# Side-chain choices in a minibinder for a Cohnella HTH LytTR-type domain-containing protein

Target sequence: MNVALQEKNVYEDFEPRQDTLFFKVGAHGLISFHGRNYNIKKRLSADERNNLITDSATFFRVSSDCYVNVKNISVIGDHDIFFGDTSKRLSCSQRKQQMIRQMLDK

Starting binder sequence: VNPGWEFDFHVDEGATEESMYRAFRIGLRAAEQAASGEELERLRREIVRKFEPAFREFLRRAAQ

Folding the sequences together gives this model.
């Protein structure tokens, strides 16, 4: 019964590996997730944060506090990374862009 | 005062009615994952309060 009721609710759970374009790590375990038309700020435990930032197949560290979800990148431009139909973008050096391209190649 | 959880909405350049409502649903699901009972009700009210002006701005831009 509960399974059938939940199948009728078409809402997806929030999952950073799917929904996030990039996230930024703040003080005291506070993480800012940046998505399409929204931002979520929430506090994660050390274990939750470490689970996220060590997922090197999904997230690439572009700066001291910023991790991009490589699976949501639409275009790697000259100095920026873009995420499709959104004004959100990240500055990223050409060296790091090359590292991301190598990561996506494998 | 900002608790250890906050949700904000905004109108991206490529926004559509569908993408705006998807963002709203994600906010509600994130609140359900983070809280229950009275705290969940408080988060739902906050999400609705923040979504309304963002959606009005979306409609304003779409009407141009």
């Amino acid at each position: 019964m509960n399974v059938a009721l939940q199948e009728k609710n078409v809402y997806e759970d929030f999952e950073p590996r799917q929904d996030t374009l990039f996230f930024k790590v703040g003080a005291h375990g506070l993480i800012s997730f940046h998505g399409r038309n929204y931002n979520i700020k929430k506090r994660l435990s050390a274990d939750e944060r470490n689970n996220l930032i060590t997922d090197s197949a999904t997230f690439f560290r572009v700066s001291s506090d910023c991790y991009v979800n490589v699976k949501n990148i639409s275009v790697i431009g000259d100095h920026d990374i873009f995420f499709g139909d959104t004004s959100k973008r990240l500055s990223c050096s050409q060296r790091k862009q090359q590292m991301i391209r190598q990561m996506l190649d494998k | 005062v900002n608790p250890g959880w906050e949700f904000d909405f905004h109108v991206d350049e490529g926004a559509t009615e569908e993408s705006m409502y998807r963002a709203f649903r994600i906010g509600l699901r994130a609140a359900e994952q983070a809280a229950s009972g009275e705290e969940l009700e408080r988060l739902r009210r906050e999400i609705v309060r923040k979504f309304e002006p963002a959606f009005r701005e979306f409609l304003r831009r779409a009407a141009q």

The site centres on the target strand from Tyr38 to Arg43. The binder's first strand pairs with it, the following loop reaches target Asn37, Thr86 and Lys88, and the first helix lies across target Tyr38 and the loop from Tyr11 to Phe14.

All structures and binding outcomes here come from computation, not experiment. Each variant is built on the running best, initially the starting binder. Residues belong to the binder unless marked as the target's.

## Gln33 to Lys

How does this mutation change predicted affinity?

Result: It holds steady. Gln33 rests against target Asp13, and Lys makes that a salt bridge. Competition from water may leave the charge pair little net value.

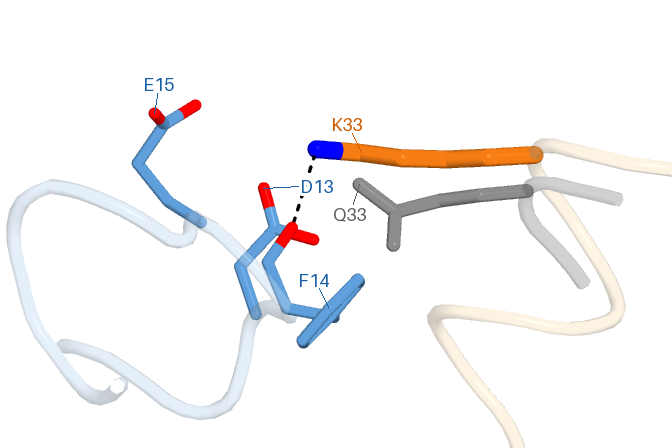
Gln33 to Lys, with the old side chain gray, the new one orange, and target Asp13, Phe14 and Glu15 blue. In every panel, a dashed line is a polar contact in that particular model; the text follows the consensus of the predictions, so the two can differ.

## Gly27 to Val

Does Val compromise binding?

Result: No, predicted binding improves, and this becomes the running best. Gly27, in the helix, has no steady target contact, whereas Val packs against target Tyr38 and Ile40. Trp5 also reaches that isoleucine, though Phe7 and Arg25 lose contacts. Val probably fills a hydrophobic gap over the target strand.

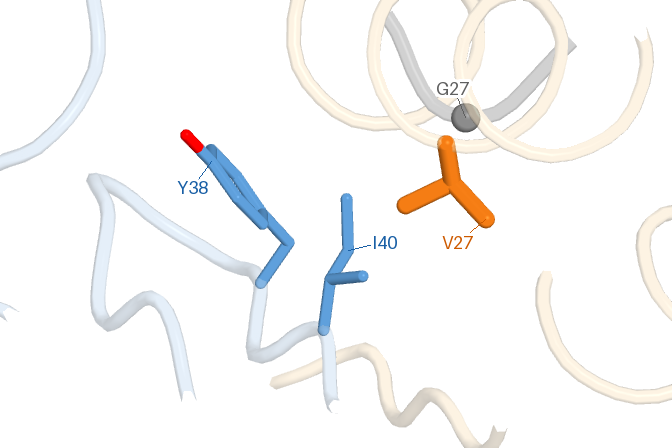
Gly27 to Val, with target Tyr38 and Ile40.

## Ile26 to Trp

Should this variant count as a downgrade?

Result: No, it is predicted to be a lateral move. Trp keeps this helix position's contacts with target Phe14, Asp19 and Tyr38 and adds target Glu15, but the extra bulk brings no evident benefit.

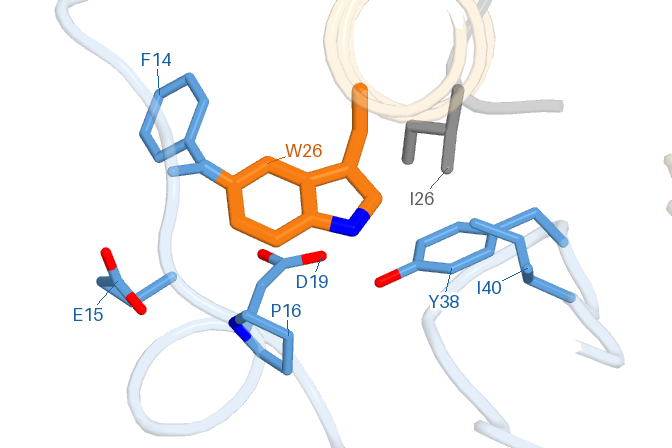
Ile26 to Trp, with target Phe14, Glu15, Asp19 and Tyr38.

## Arg25 to Met and Ile26 to Trp

Is this variant a stronger binder?

Result: No, it is modelled as equivalent. Met25 touches target Val10, where Arg had no steady partner, and Trp26 extends to target Glu12 and Asp13. Covering more of this largely polar stretch seems to add little.

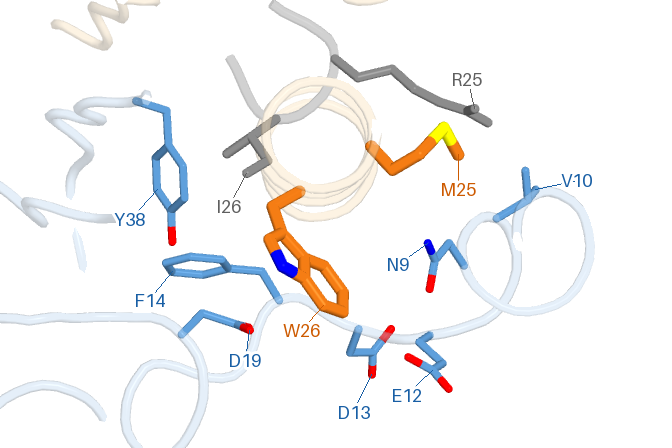
Arg25 to Met and Ile26 to Trp, with target Val10, Glu12, Asp13 and Phe14.

## Gln33 to Lys, alongside Val27

Should Lys33 be a priority in this background?

Result: Not particularly; predicted binding is unchanged. Gln33, here against target Phe14, gives way to another salt bridge with target Asp13, again without benefit.

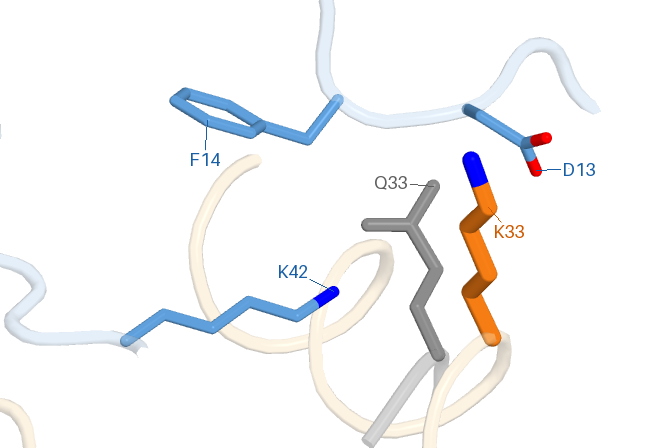
Gln33 to Lys, with target Asp13, Phe14 and Lys42.

## Glu6 to Tyr

What happens to predicted affinity?

Result: It stays level. Tyr lies against target Lys41 and keeps the backbone hydrogen bond to it. Strand pairing uses main-chain atoms, which may explain the tolerance.

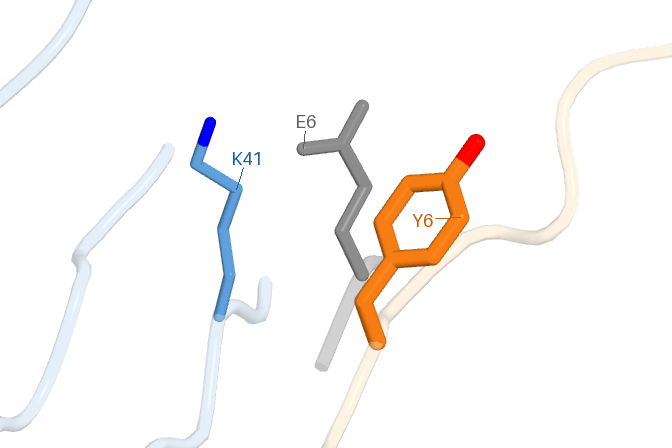
Glu6 to Tyr, with target Lys41.

## Gly4 to Trp and Asp12 to Tyr

Do these loop mutations compromise binding?

Result: Yes, predicted binding suffers. Trp4, like Gly in the running best, only grazes the target, and Trp5 loses target Lys42. Tyr12 trades hydrogen bonds with target Asn37 and Thr86 for packing against target Arg36, Asp85, Ser87 and Lys88. That trade may be costly, but neither mutation is isolated.

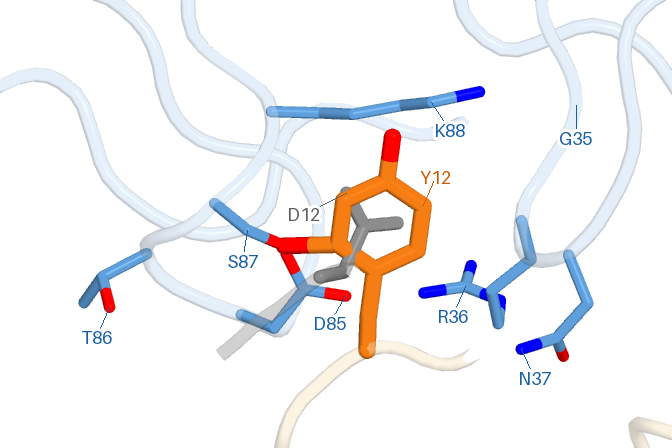
Asp12 to Tyr, with target Arg36, Asn37 and Asp85 through Lys88.

## Gly14 to Asp

Is this loop mutation a step down?

Result: No, the prediction is a sideways move. Gly14 only brushes target Asp85. Asp gains a backbone hydrogen bond to target Arg36 but puts negative charge near target Asp85, and the effects may cancel.

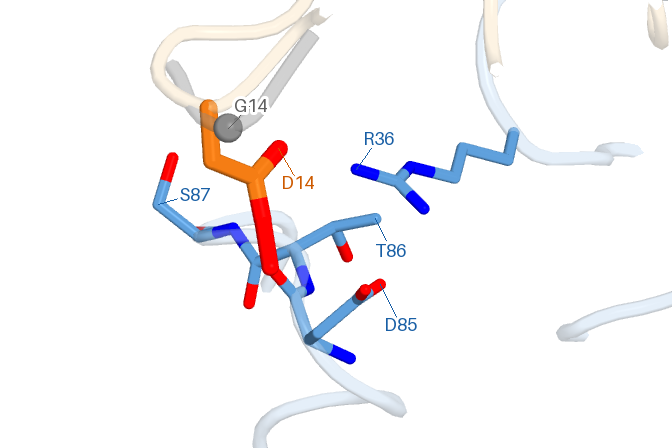
Gly14 to Asp, with target Arg36 and Asp85.

## Gly4 to Asp and Ile26 to Arg

Does this variant bind more strongly than the running best?

Result: Yes, it is predicted to, and both mutations carry forward. Asp4 turns a glancing contact into a salt bridge and backbone hydrogen bond with target Arg43. Arg26 gives up target Phe14, keeps target Tyr38 and forms a salt bridge with target Asp19. Both complement a target charge, so either could contribute.

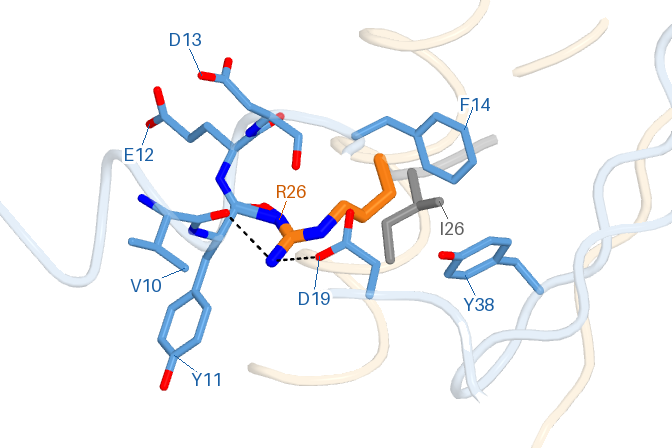
Ile26 to Arg, with target Phe14, Asp19 and Tyr38.

## His10 to Leu and Arg26 to Ile

Does this pair deserve priority?

Result: Not especially; computed binding is about the same. Leu10 keeps the loop's backbone bonds to target Asn37 but loses target Tyr38 and Lys88. Ile26 exchanges the salt bridge for contact with target Phe14. Arg26 therefore looks dispensable, though Leu10 could mask its loss.

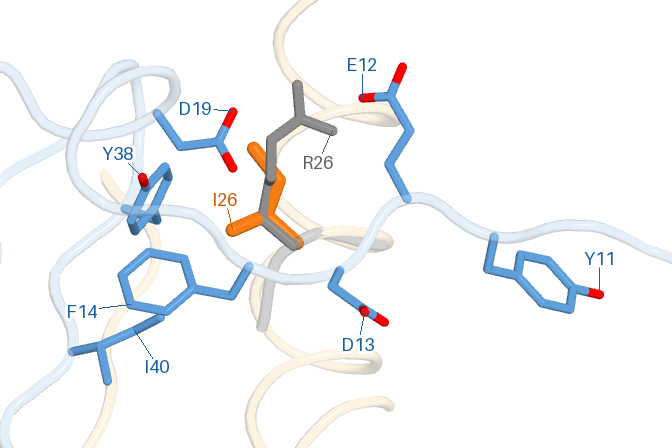
Arg26 to Ile, with target Phe14, Asp19 and Tyr38.

## Ala15 to Tyr and Arg25 to His

How does predicted affinity respond?

Result: It falls. Tyr15, like Ala, hardly reaches target Asn37, while His25 gains target Val10 and Tyr11. Asp12 loses its hold on target Asn37, and Arg29 its packing against target Glu12. The bulky Tyr may disturb its loop, but the contacts do not settle the cause.

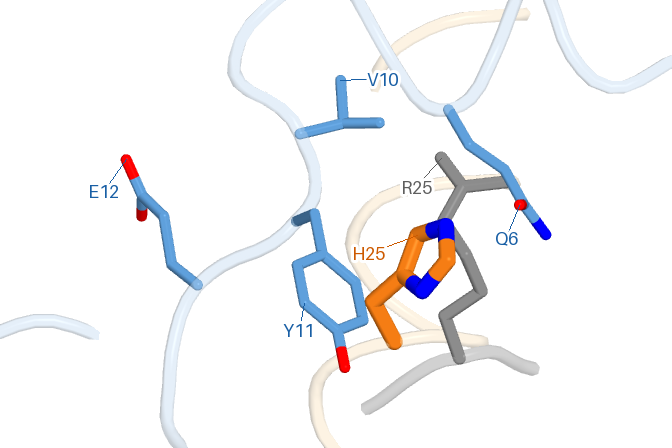
Arg25 to His, with target Val10, Tyr11 and Glu12.

## Trp5 to Phe

Does the smaller ring compromise binding?

Result: No, modelled binding improves, giving a new running best. Both rings sit on the binder strand against target Ile40 and Lys42. Phe may fit there more comfortably, although the unchanged partners leave the gain unexplained.

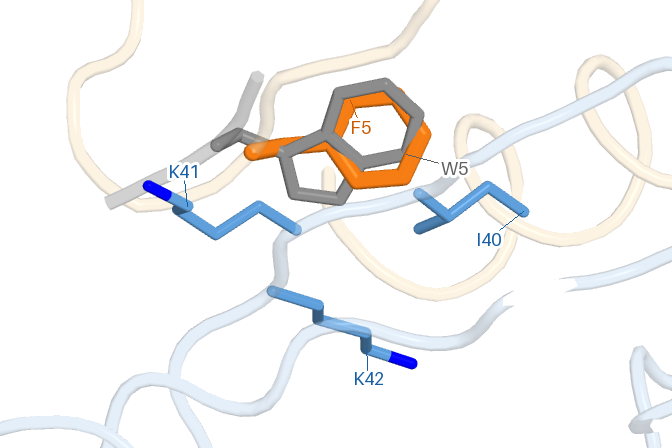
Trp5 to Phe, with target Ile40, Lys41 and Lys42.

## Glu6 to Trp

Should we consider this a downgrade?

Result: No, predicted binding is comparable. Like Tyr, Trp keeps the backbone bond and adds packing against target Lys41. Asp12 meanwhile shifts its hydrogen bonding from target Asn37 and Thr86 to target Ser87, without evident cost.

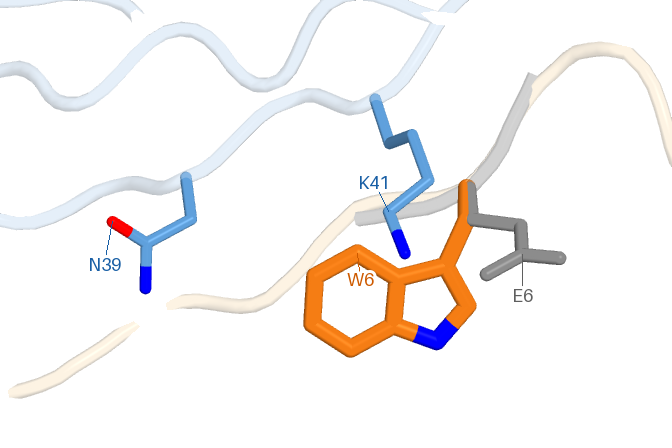
Glu6 to Trp, with target Asn39 and Lys41.

## Ala15 to Ser

Is the Ser variant stronger?

Result: No, its expected affinity is equivalent. Ser adds a hydrogen bond to target Asn37, which Ala only skims, but Asp12 stops packing there, perhaps offsetting it.

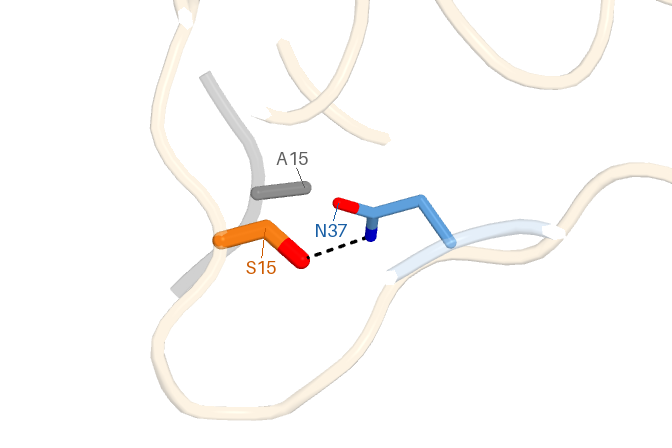
Ala15 to Ser, with target Asn37.

## Asp8 to His and Tyr21 to Gln

Is this a variant to make first?

Result: There is no particular reason to, as predicted binding is unchanged. His8 retains strand pairing with target Asn39 but loses Asp's side-chain contacts, suggesting the backbone matters more. Helix position 21 has no steady target contact either way.

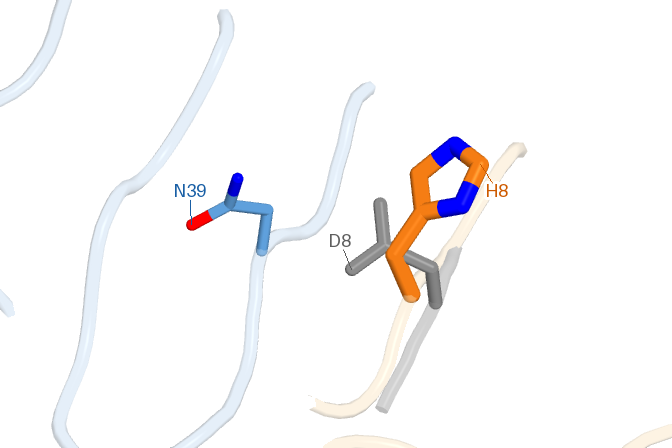
Asp8 to His, with target Asn39.

## His10 to Glu and Gln33 to Lys

What do these mutations do to predicted affinity?

Result: It holds steady. Glu10 keeps the backbone bonds to target Asn37, loses target Tyr38, and gains a hydrogen bond to target Asn39 and a salt bridge with target Lys88. Lys33 again pairs with target Asp13. The cost of stripping water from these charges may offset their attraction.

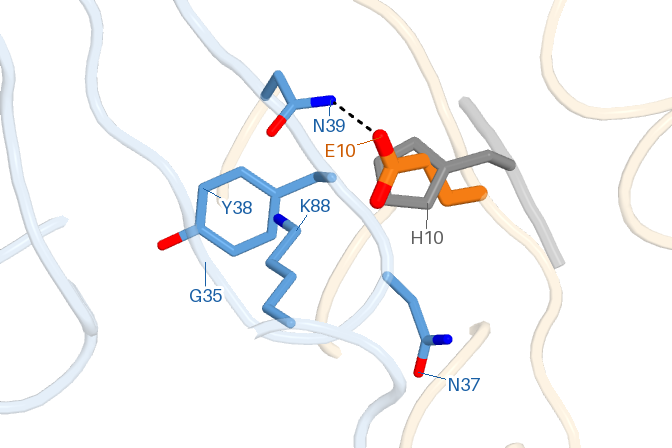
His10 to Glu, with target Asn37, Tyr38, Asn39 and Lys88.

## Asp12 to Tyr and Tyr21 to Val

Does this pair compromise binding?

Result: Yes, computed binding weakens. Tyr12 lies along target Thr86, Ser87 and Lys88 without Asp's hydrogen bonds. Both Tyr12 variants fare worse, which points to that position, though Val21 could affect the helix without touching the target.

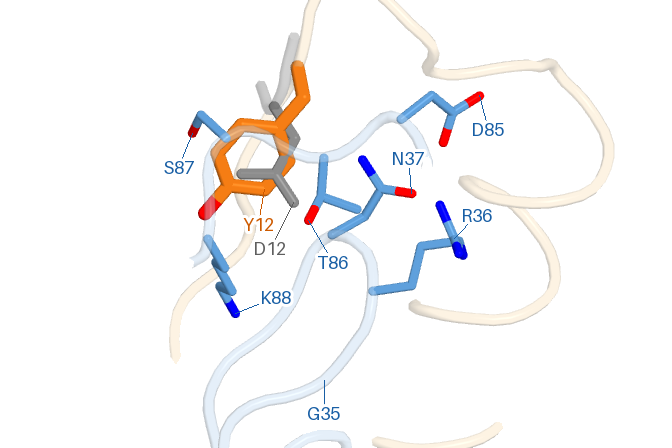
Asp12 to Tyr, with target Asn37, Thr86, Ser87 and Lys88.

## Asp12 to Lys

Is this variant a downgrade from the running best?

Result: Yes, it is a predicted downgrade, this time from position 12 alone. Lys loses the hydrogen bonds to target Asn37 and Thr86 and scarcely meets either. A long, positive side chain probably suits the neighbourhood of target Arg36 and Lys88 poorly.

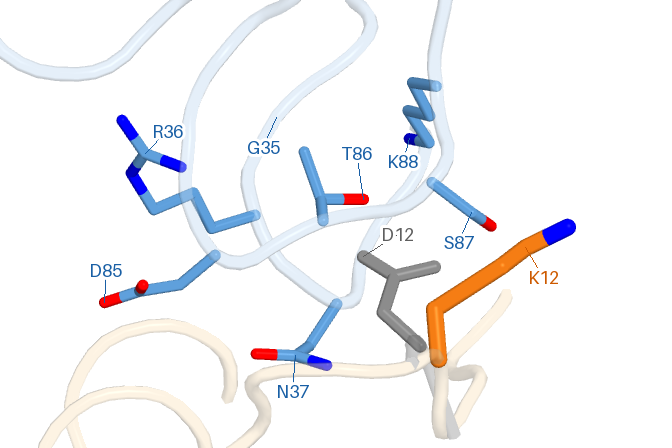
Asp12 to Lys, with target Arg36, Asn37, Thr86 and Lys88.

## Glu13 to Ile

Should this loop mutation be prioritized?

Result: Nothing argues for it; predicted binding is unchanged. Both side chains only skim target Asp85. Asp12 loses its hydrogen bond to target Thr86, while Gly14 gains a possibly compensating backbone bond with target Asp85.

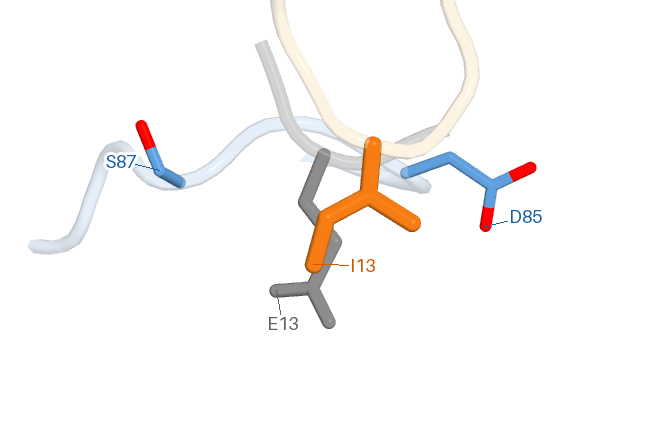
Glu13 to Ile, with target Asp85 and Ser87.

## What this target wants from a binder

The overall best carries Gly4 to Asp, Trp5 to Phe, Ile26 to Arg and Gly27 to Val. Its predicted binding is far better than the starting binder's, and its interface is modelled with confidence.

Final sequence: VNPDFEFDFHVDEGATEESMYRAFRRVLRAAEQAASGEELERLRREIVRKFEPAFREFLRRAAQ

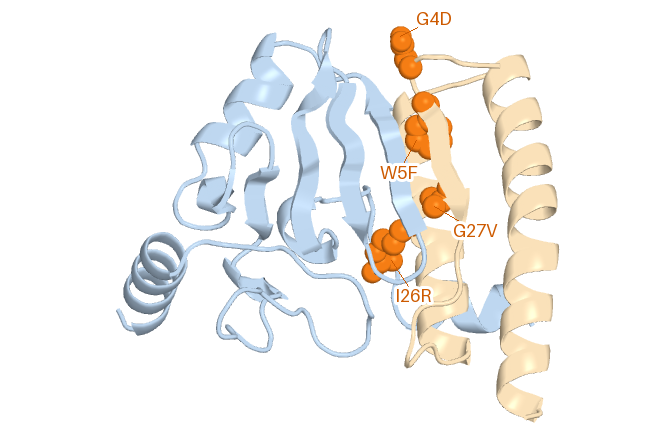
The final complex, with the target pale blue, the binder pale orange and the mutated side chains as orange spheres.

The predictions favor backbone pairing from binder positions 4, 6, 8 and 10 to target Arg43, Lys41, Asn39 and Asn37, with latitude in the side chains at 6, 8 and 10. Beside this ladder they favor compact hydrophobic packing: Val27 against target Tyr38 and Ile40, and Phe rather than Trp at position 5.

Asp4 and Arg26, facing target Arg43 and Asp19, are favored together, though their separate contributions are unresolved. Position 12 does best with the short, acidic Asp, even though its hydrogen-bond partners can shift. The predictions argue against Lys there, probably Tyr too, and against combining Tyr15 with His25. Larger rings at 6 or 26 and a salt bridge from 33 add contacts without improving predicted affinity.